A single arginine stands among glutamates, aspartates and hydrophobic side chains at a largely helical site on an EthD domain-containing protein from Periconia. That protein is the target, and the binder is a nanobody. Every structure and binding outcome here comes from prediction, and none has been measured.

Target sequence: MSTSTAKPAVIITCLYPRVPEFSFNTDYYLSTHIPLAKELWGPLGMGRVSVAEVTGSPDYAYKITIEFKDLESWETALEDESTRRLGDDGKNFTNSKPVFIAGNVIG

Starting nanobody: QVQLVESGGGLVQAGGSLRLSCAASGSFNVDATRGWYRQAPGKQRELVAAINLRGITNYADSVKGRFTLSRDNAKNTVYLQMNSLKPEDTAVYYCNVKLGGNYWGQGTQVTVSS

Computed backbone of the complex, before any changes:
């Protein structure tokens, strides 16, 4: 049984840069955007999602950690046409363009 | 919404070189599959070169050894270095991003004279 010891092969980090006139509607993000991401990417291999407000950095305001089954699943999620909805939804909560960084889990 | 702007096309003599650039703007910055396609008059659009998020580059057989695809994620830009150009490379070159489907640039003309 691999339920509690299973870990993702890939971790995605999503960062929202601090930009001039930075704005971020956290209520919308947590109540609408994140549930949309789970709906669309869950079937494509997305696992746990953690949203954190960044402390101490002048460059980034929010950091999201997203677990994915593997790198191929992440690639599939990015290319899936439903992912356009997630990109388009950004205008509803922020003026910042996120940066996505994928990494293979090695430890 | 992703917007793609190609540049660097033009007229060049056979044997010459050109460097195409494709800057992307839009919803988010990510290492999505990106590349270049081309379409000559009366022909179907064909893959020239693409690089996926794993860093694997795929080239059409007709351009291998002559063209090099590279990317600069900080500038959200991909480049196609085209060396040893031949008249059969004459086409409109289109930038492509696979992110929530396909996005295409407006195209840039490359004309190789003999």
């Amino acid at each position: 049984m691999s339920t509690s010891t299973a870990k993702p092969a890939v971790i995605i980090t999503c960062l929202y840069p601090r930009v001039p006139e930075f704005s971020f509607n956290t209520d919308y993000y947590l109540s609408t955007h994140i549930p949309l991401a789970k709906e669309l990417w869950g079937p494509l291999g997305m696992g746990r999602v953690s949203v954190a407000e960044v402390t101490g950095s002048p460059d980034y305001a929010y950091k999201i950690t997203i677990e994915f089954k593997d790198l191929e699943s992440w690639e599939t999620a990015l290319e899936d046409e439903s992912t356009r909805r997630l990109g388009d939804d950004g205008k509803n909560f922020t003026n910042s363009k996120p940066v996505f960084i994928a990494g293979n889990v090695i430890g | 919404q992703v917007q793609l702007v190609e540049s660097g096309g033009g007229l060049v003599q056979a044997g010459g070189s050109l460097r195409l650039s494709c800057a992307a703007s839009g919803s988010f910055n990510v290492d999505a599959t990106r590349g270049w396609y081309r379409q000559a008059p009366g022909k179907q659009r064909e893959l020239v070169a693409a690089i996926n998020l794993r860093g694997i580059t795929n080239y059409a057989d007709s351009v291998k050894g002559r063209f090099t695809l590279s990317r600069d994620n900080a500038k959200n830009t991909v480049y196609l270095q085209m060396n040893s150009l031949k008249p059969e490379d004459t086409a409109v070159y289109y930038c492509n991003v696979k992110l929530g489907g396909n996005y295409w640039g407006q195209g840039t003309q490359v004309t190789v004279s003999s």

Numbering runs sequentially along each chain, not by an antibody scheme. At the start, the binder's CDR1 loop lies along target Pro98 to Phe100, CDR2 meets target Leu71 and Glu75, and CDR3 reaches target Leu78, Glu79 and Arg84. Each round mutates the current lead, the best binder design so far, and is compared with it.

Q: What happens when Ile56 goes to Arg and Thr57 to Ile, both in CDR2?

A: The ranking is about the same, and the starting design stays. Neither position holds a steady target contact before or after, which probably explains the indifference. Binder Gln1 loses its backbone hydrogen bond to target Asp88 without evident cost.

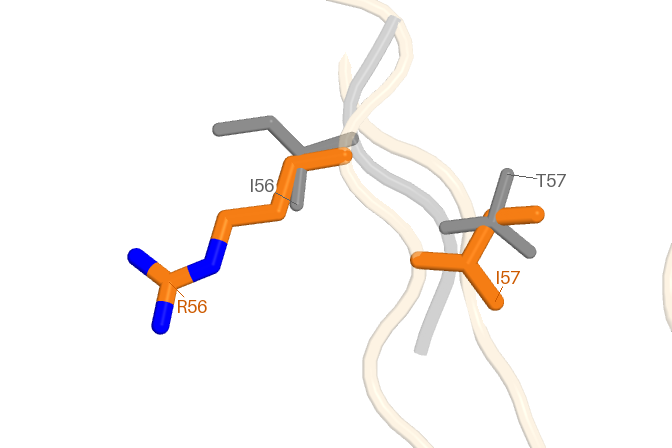
Ile56 to Arg and Thr57 to Ile, with old side chains gray and new ones orange; target residues, blue in close-ups, are too distant to appear. These views use one predicted model apiece and draw its polar contacts as dashes; a bond that most other predictions lack is treated as absent in the text.

Q: What about Asn52 to Lys in CDR2, with Gly100 to Tyr in CDR3?

A: This is a predicted loss, so neither is kept. Lys52 rests against target Glu75, and Tyr100 keeps its backbone bonds while adding contact with target Glu81, Thr83 and Arg84. However, binder Ser27 leaves target Gly87, and Gln1 leaves target Asp88. Local gains may come at a price elsewhere.

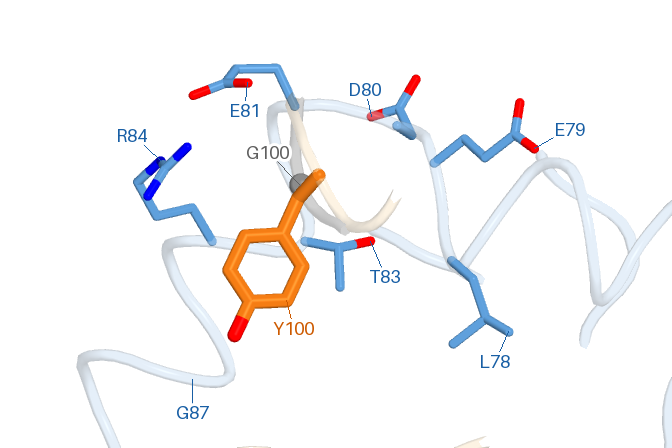
Gly100 to Tyr beside target Leu78, Glu81, Thr83 and Arg84.

Q: How do Phe28 to Trp in CDR1 and Leu99 to Phe in CDR3 fare?

A: Predicted affinity is higher, and this becomes the current lead. Phe28 touched target Thr83, Gly87 and Phe100; the larger indole also reaches Trp41, Leu78, Leu86 and Pro98. Binder Phe99 keeps target Leu78 and adds Thr83. Better filling of this hydrophobic surface plausibly outweighs hydrogen bonds lost by binder Gln1 and Ser27, though the credit cannot be divided between the mutations.

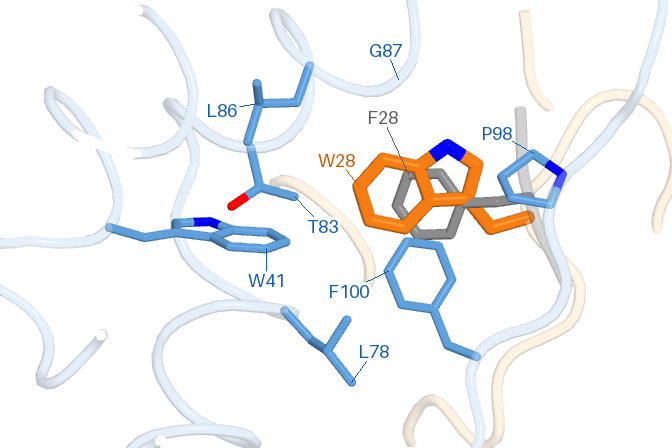
Phe28 to Trp among target Trp41, Leu78, Leu86, Pro98 and Phe100.

Q: Suppose Leu53 goes to Thr in CDR2 and Gly101 to His in CDR3?

A: The variant ranks far worse and is dropped. The shorter Thr53 keeps target Glu75 but loses Leu71. His101 gives up glycine's backbone hydrogen bond with target Glu79 and only grazes Arg84, which also loses contacts with binder Gly100 and Tyr103.

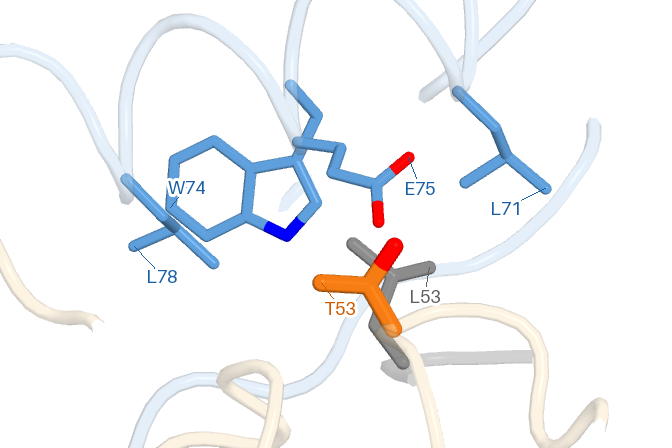
Leu53 to Thr near target Leu71, Trp74, Glu75 and Leu78.

Q: What follows from Val30 to Leu in CDR1 and Phe99 to Trp?

A: A large predicted loss follows, leaving the current lead in place. Val30 sat against target Leu78 and Phe100, whereas Leu30 finds no stable partner. Trp99 loses target Thr83, and binder Trp28 loses target Trp41, Thr83 and Leu86. Despite a new hydrogen bond from binder Asp31 to target Trp74, the extra bulk seems to unseat CDR1.

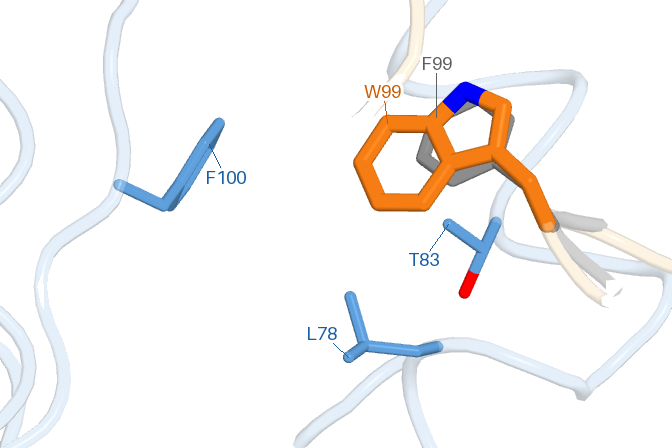
Phe99 to Trp beside target Leu78, Thr83 and Phe100.

Q: And Ala32 to Val in CDR1, with Tyr103 to Gln in CDR3?

A: This design is expected to be a stronger binder, and both mutations carry forward. Val32 reaches target Leu78, where alanine had no steady contact. Gln103 only brushes target Arg84, which tyrosine both lay against and hydrogen-bonded. The added hydrophobic contact is a likely explanation, but it is not tested alone.

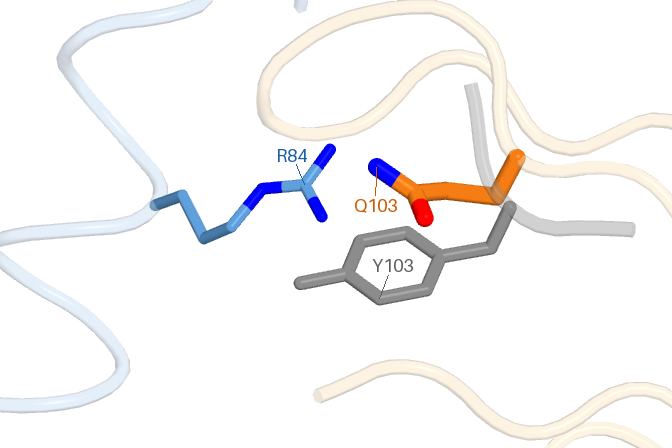
Tyr103 to Gln beside target Arg84.

Q: What do Gly101 to His and Gln103 to Asp do in CDR3?

A: Predicted affinity is much lower, so the pair is discarded. Asp103 forms a salt bridge with target Arg84, and His101 hydrogen-bonds to the same arginine. The backbone bond to target Glu79 disappears, however, and the new side-chain contacts apparently cannot compensate.

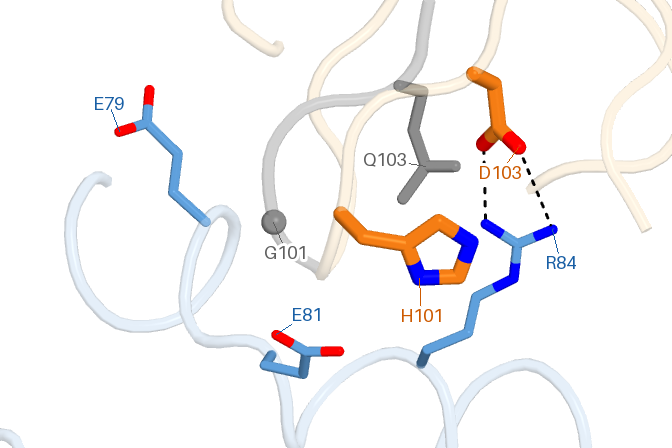
Gly101 to His and Gln103 to Asp with target Glu79, Glu81 and Arg84.

Q: How does the design take Leu53 to Asn and Gly101 to Ser?

A: It ranks far worse, and the current lead stands. Polar Asn53 loses target Leu71, a natural partner for a hydrocarbon side chain. Ser101, small as it is, lacks the backbone bond to target Glu79.

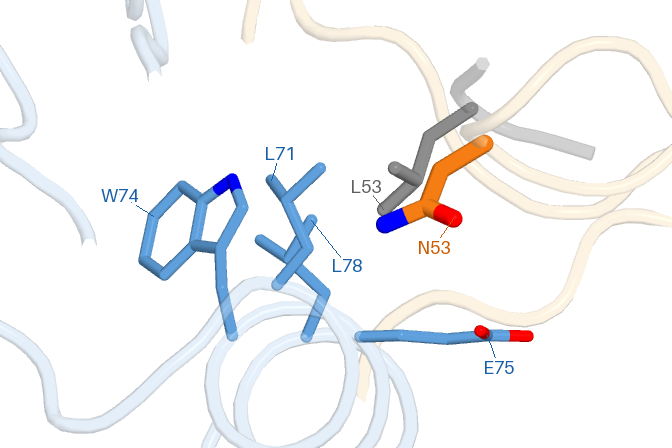
Leu53 to Asn near target Leu71, Trp74 and Glu75.

Q: What comes of Asp31 to Leu in CDR1 and Leu53 to Ile?

A: The predicted effect is positive, making this the current lead. Position 31 still only skims target Leu78, and Ile53 meets target Leu71 and Glu75 as leucine did. Binder Gly26 gains a backbone hydrogen bond to target Lys97, but contacts at the mutated positions do not explain the gain.

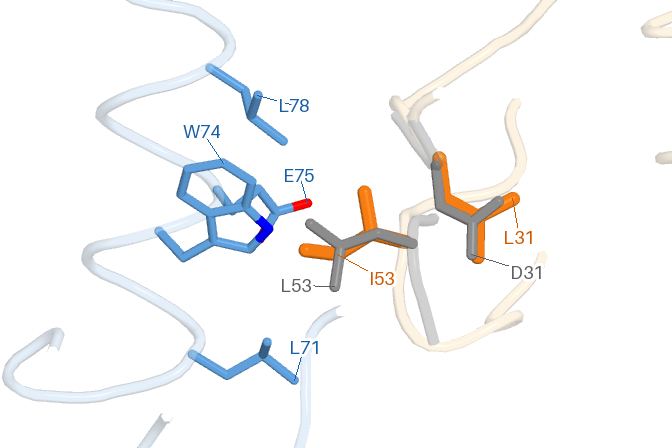
Leu53 to Ile and Asp31 to Leu with target Leu71, Trp74, Glu75 and Leu78.

Q: What if Asn29 goes to Val and Thr33 to Arg, both in CDR1?

A: A weaker binder is expected, and neither mutation stays. Val29 preserves the backbone bonds with target Pro98 and Phe100 and the contact with Val99. Arg33 loses threonine's hydrogen bonds to target Glu75 and Glu79, making it the likelier cause despite its complementary charge.

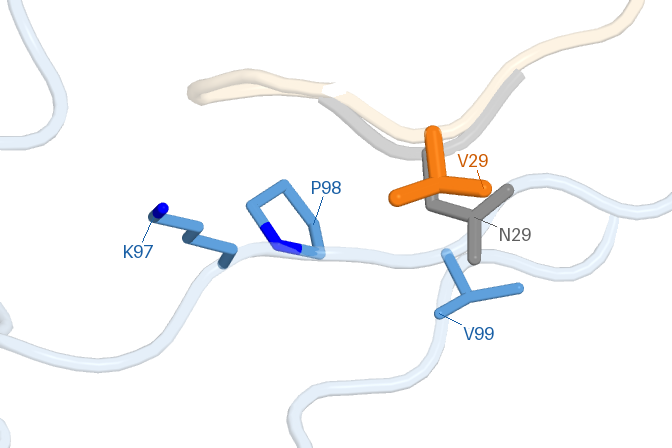
Asn29 to Val alongside target Lys97, Pro98 and Val99.

Q: How about Phe99 to Asp and Gly100 to Met in CDR3?

A: The predicted loss is large, and the pair is set aside. Phe99 had touched target Thr83, and Gly100 had bonded to the backbone of target Leu78. The variant cannot be placed reliably, so its contacts are unknown. A carboxylate may be unwelcome on this hydrophobic and acidic surface.

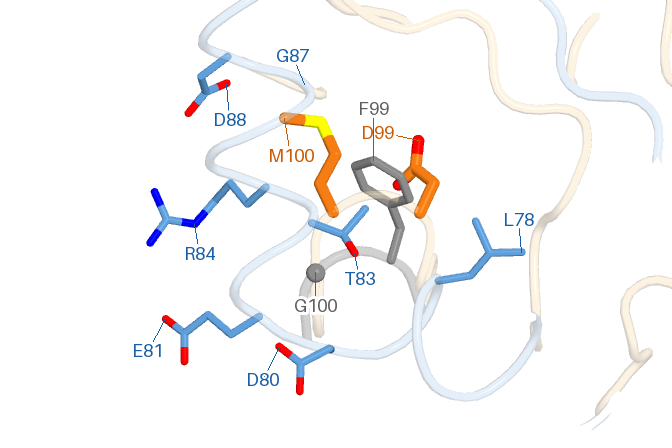
Phe99 to Asp and Gly100 to Met with target Leu78, Glu81, Thr83 and Arg84.

Q: Where do Ile53 to Tyr and Phe99 to His leave the design?

A: It ranks far below the current lead, which stays. Tyr53 loses target Leu71, and neighbouring binder Arg54 loses both that leucine and its salt bridge with target Glu75. The more polar His99 gives up target Thr83. The tyrosine ring may fit poorly where isoleucine sat.

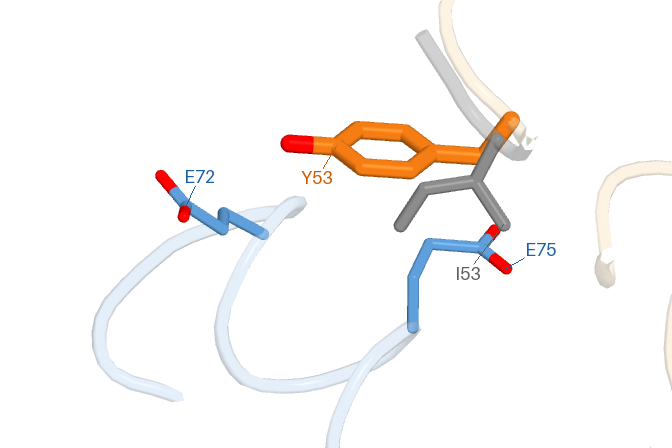
Ile53 to Tyr near target Glu72 and Glu75, with the old binder laid onto the new pose.

Q: What results from Ser27 to Gly and Trp28 to Arg in CDR1?

A: Predicted affinity falls sharply, and both are rejected. Gly27 loses serine's hydrogen bond to target Gly87. Arg28 bonds to the backbone of target Leu86 and Gly87 but abandons Trp41, Leu78, Thr83 and Phe100. A charged chain seems a poor substitute for the indole, even with a new salt bridge from binder Arg54 to target Glu72.

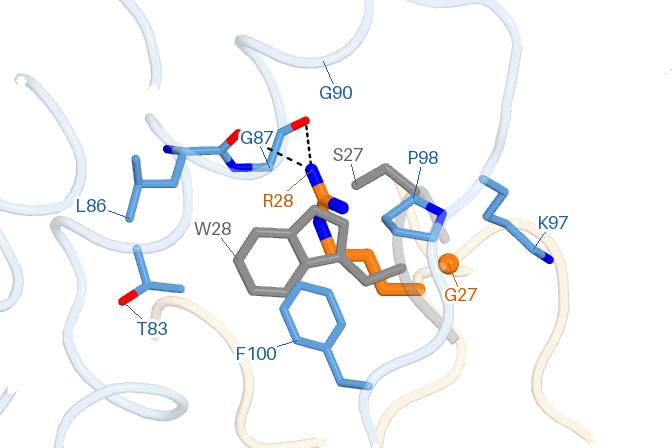
Trp28 to Arg and Ser27 to Gly among target Leu86, Gly87, Lys97 and Pro98.

Q: Suppose Asn29 goes to Ile and Gly101 to Leu?

A: A much weaker binder is expected, so nothing carries forward. Both original residues made backbone bonds to the target, and no trustworthy pose shows their fate. Earlier rounds cast suspicion on position 101 without settling the matter.

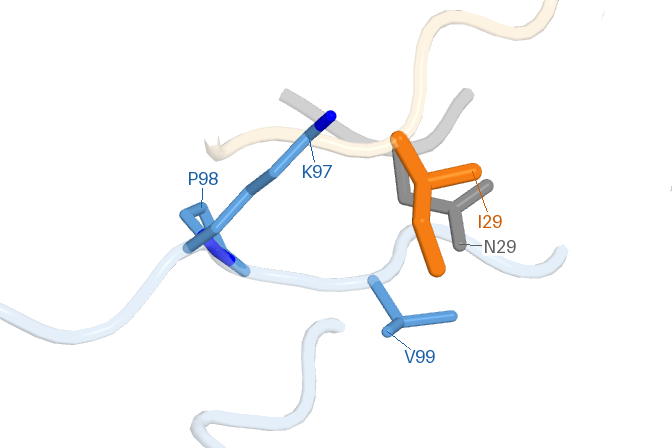
Asn29 to Ile by target Lys97, Pro98 and Val99, with the variant laid onto the earlier design's pose.

Q: What happens with Trp28 to Phe and Gln103 to Tyr?

A: The predicted effect is negative, and the current lead holds. Phe28 retains much of the hydrophobic patch but loses target Leu78 and Thr83. Gln103 hydrogen-bonds to target Arg84 in the current lead; tyrosine does too, and adds packing. This points tentatively to the smaller ring at 28.

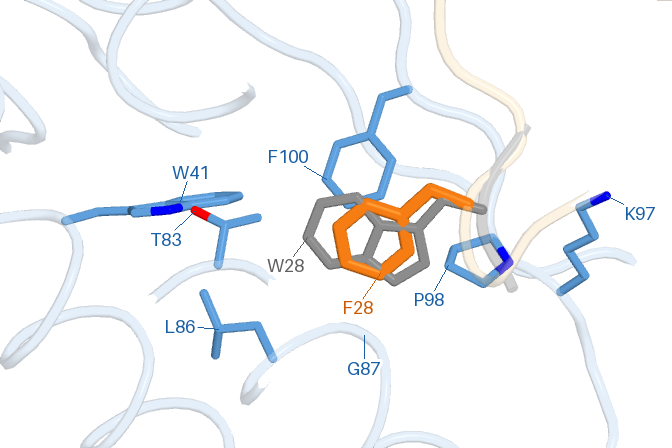
Trp28 to Phe among target Trp41, Thr83, Leu86, Pro98 and Phe100.

Q: And Arg54 to Lys in CDR2, with Gly101 to Arg?

A: The pair ranks worse and is not adopted. Lys54 keeps target Leu71 but loses the Glu75 salt bridge. Arg101 retains the backbone bond with target Glu79 and pairs with Glu81, yet sits near the positive Arg84. Either the lost bridge or that repulsion could be responsible.

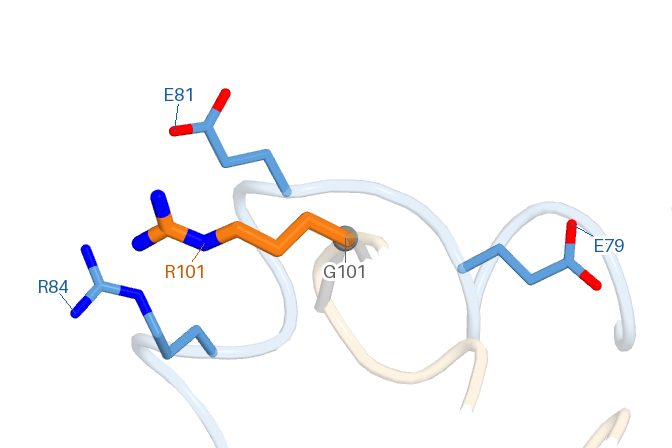
Gly101 to Arg with target Glu79, Glu81 and Arg84.

Q: How do Lys98 to Arg and Gly101 to Leu fare in CDR3?

A: They bring a large predicted loss and are dropped. Both original residues engaged target Glu79, but the new pose is too uncertain to interpret. Leu101 has now accompanied this result with different partners, suggesting that it fits poorly.

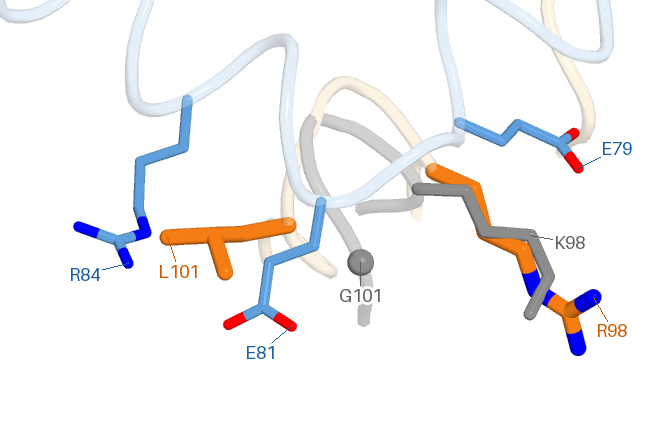
Gly101 to Leu and Lys98 to Arg near target Glu79, Glu81 and Arg84.

Q: What about Trp28 to Phe with Ile53 to Leu?

A: Predicted affinity is lower, and the current lead remains. This time Phe28 has no lasting target contact, while Leu53 keeps target Glu75 but misses Leu71. Both residues made more contact in the starting design, so their fit probably depends on context.

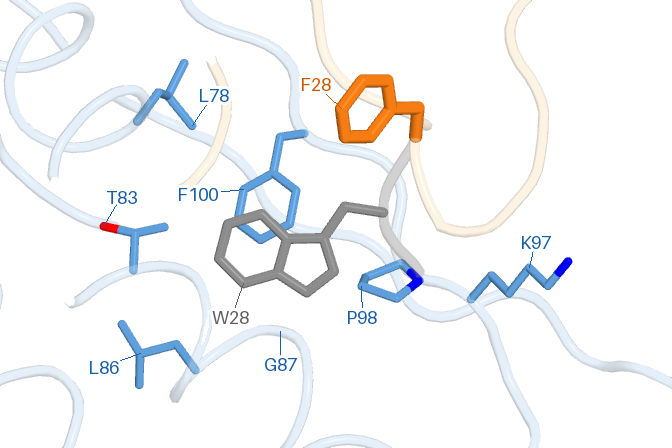
Trp28 to Phe with target Leu78, Thr83, Leu86, Pro98 and Phe100.

The best design overall comes from round nine and ranks far better than the start. It carries Phe28 to Trp, Asp31 to Leu, Ala32 to Val, Leu53 to Ile, Leu99 to Phe and Tyr103 to Gln, and its interface is predicted with confidence.

Final nanobody: QVQLVESGGGLVQAGGSLRLSCAASGSWNVLVTRGWYRQAPGKQRELVAAINIRGITNYADSVKGRFTLSRDNAKNTVYLQMNSLKPEDTAVYYCNVKFGGNQWGQGTQVTVSS

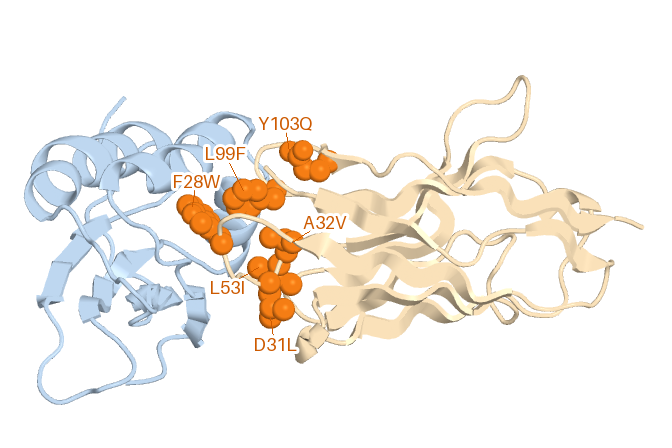
The final complex, with the target pale blue, the binder pale orange and side chains that differ from the start as orange spheres.

Since mutations come in pairs, preferences at single positions are inferences. The predictions favor tryptophan at binder position 28, spanning the patch around target Trp41, Leu86 and Phe100. They also favor valines at 30 and 32 against target Leu78, phenylalanine at 99 against target Thr83, and an aliphatic residue such as isoleucine at 53 against target Leu71.

Around that core, the favored designs keep backbone bonds from binder positions 29, 100 and 101, with glycine at the latter two, while binder Thr33 and Arg54 engage the target's glutamates. The predictions argue against any of the tested side chains at 101, polar replacements at 28, 53 or 99, and extra bulk at 30 and 99 together. A new salt bridge does not appear to repay the loss of hydrophobic fit or backbone pairing.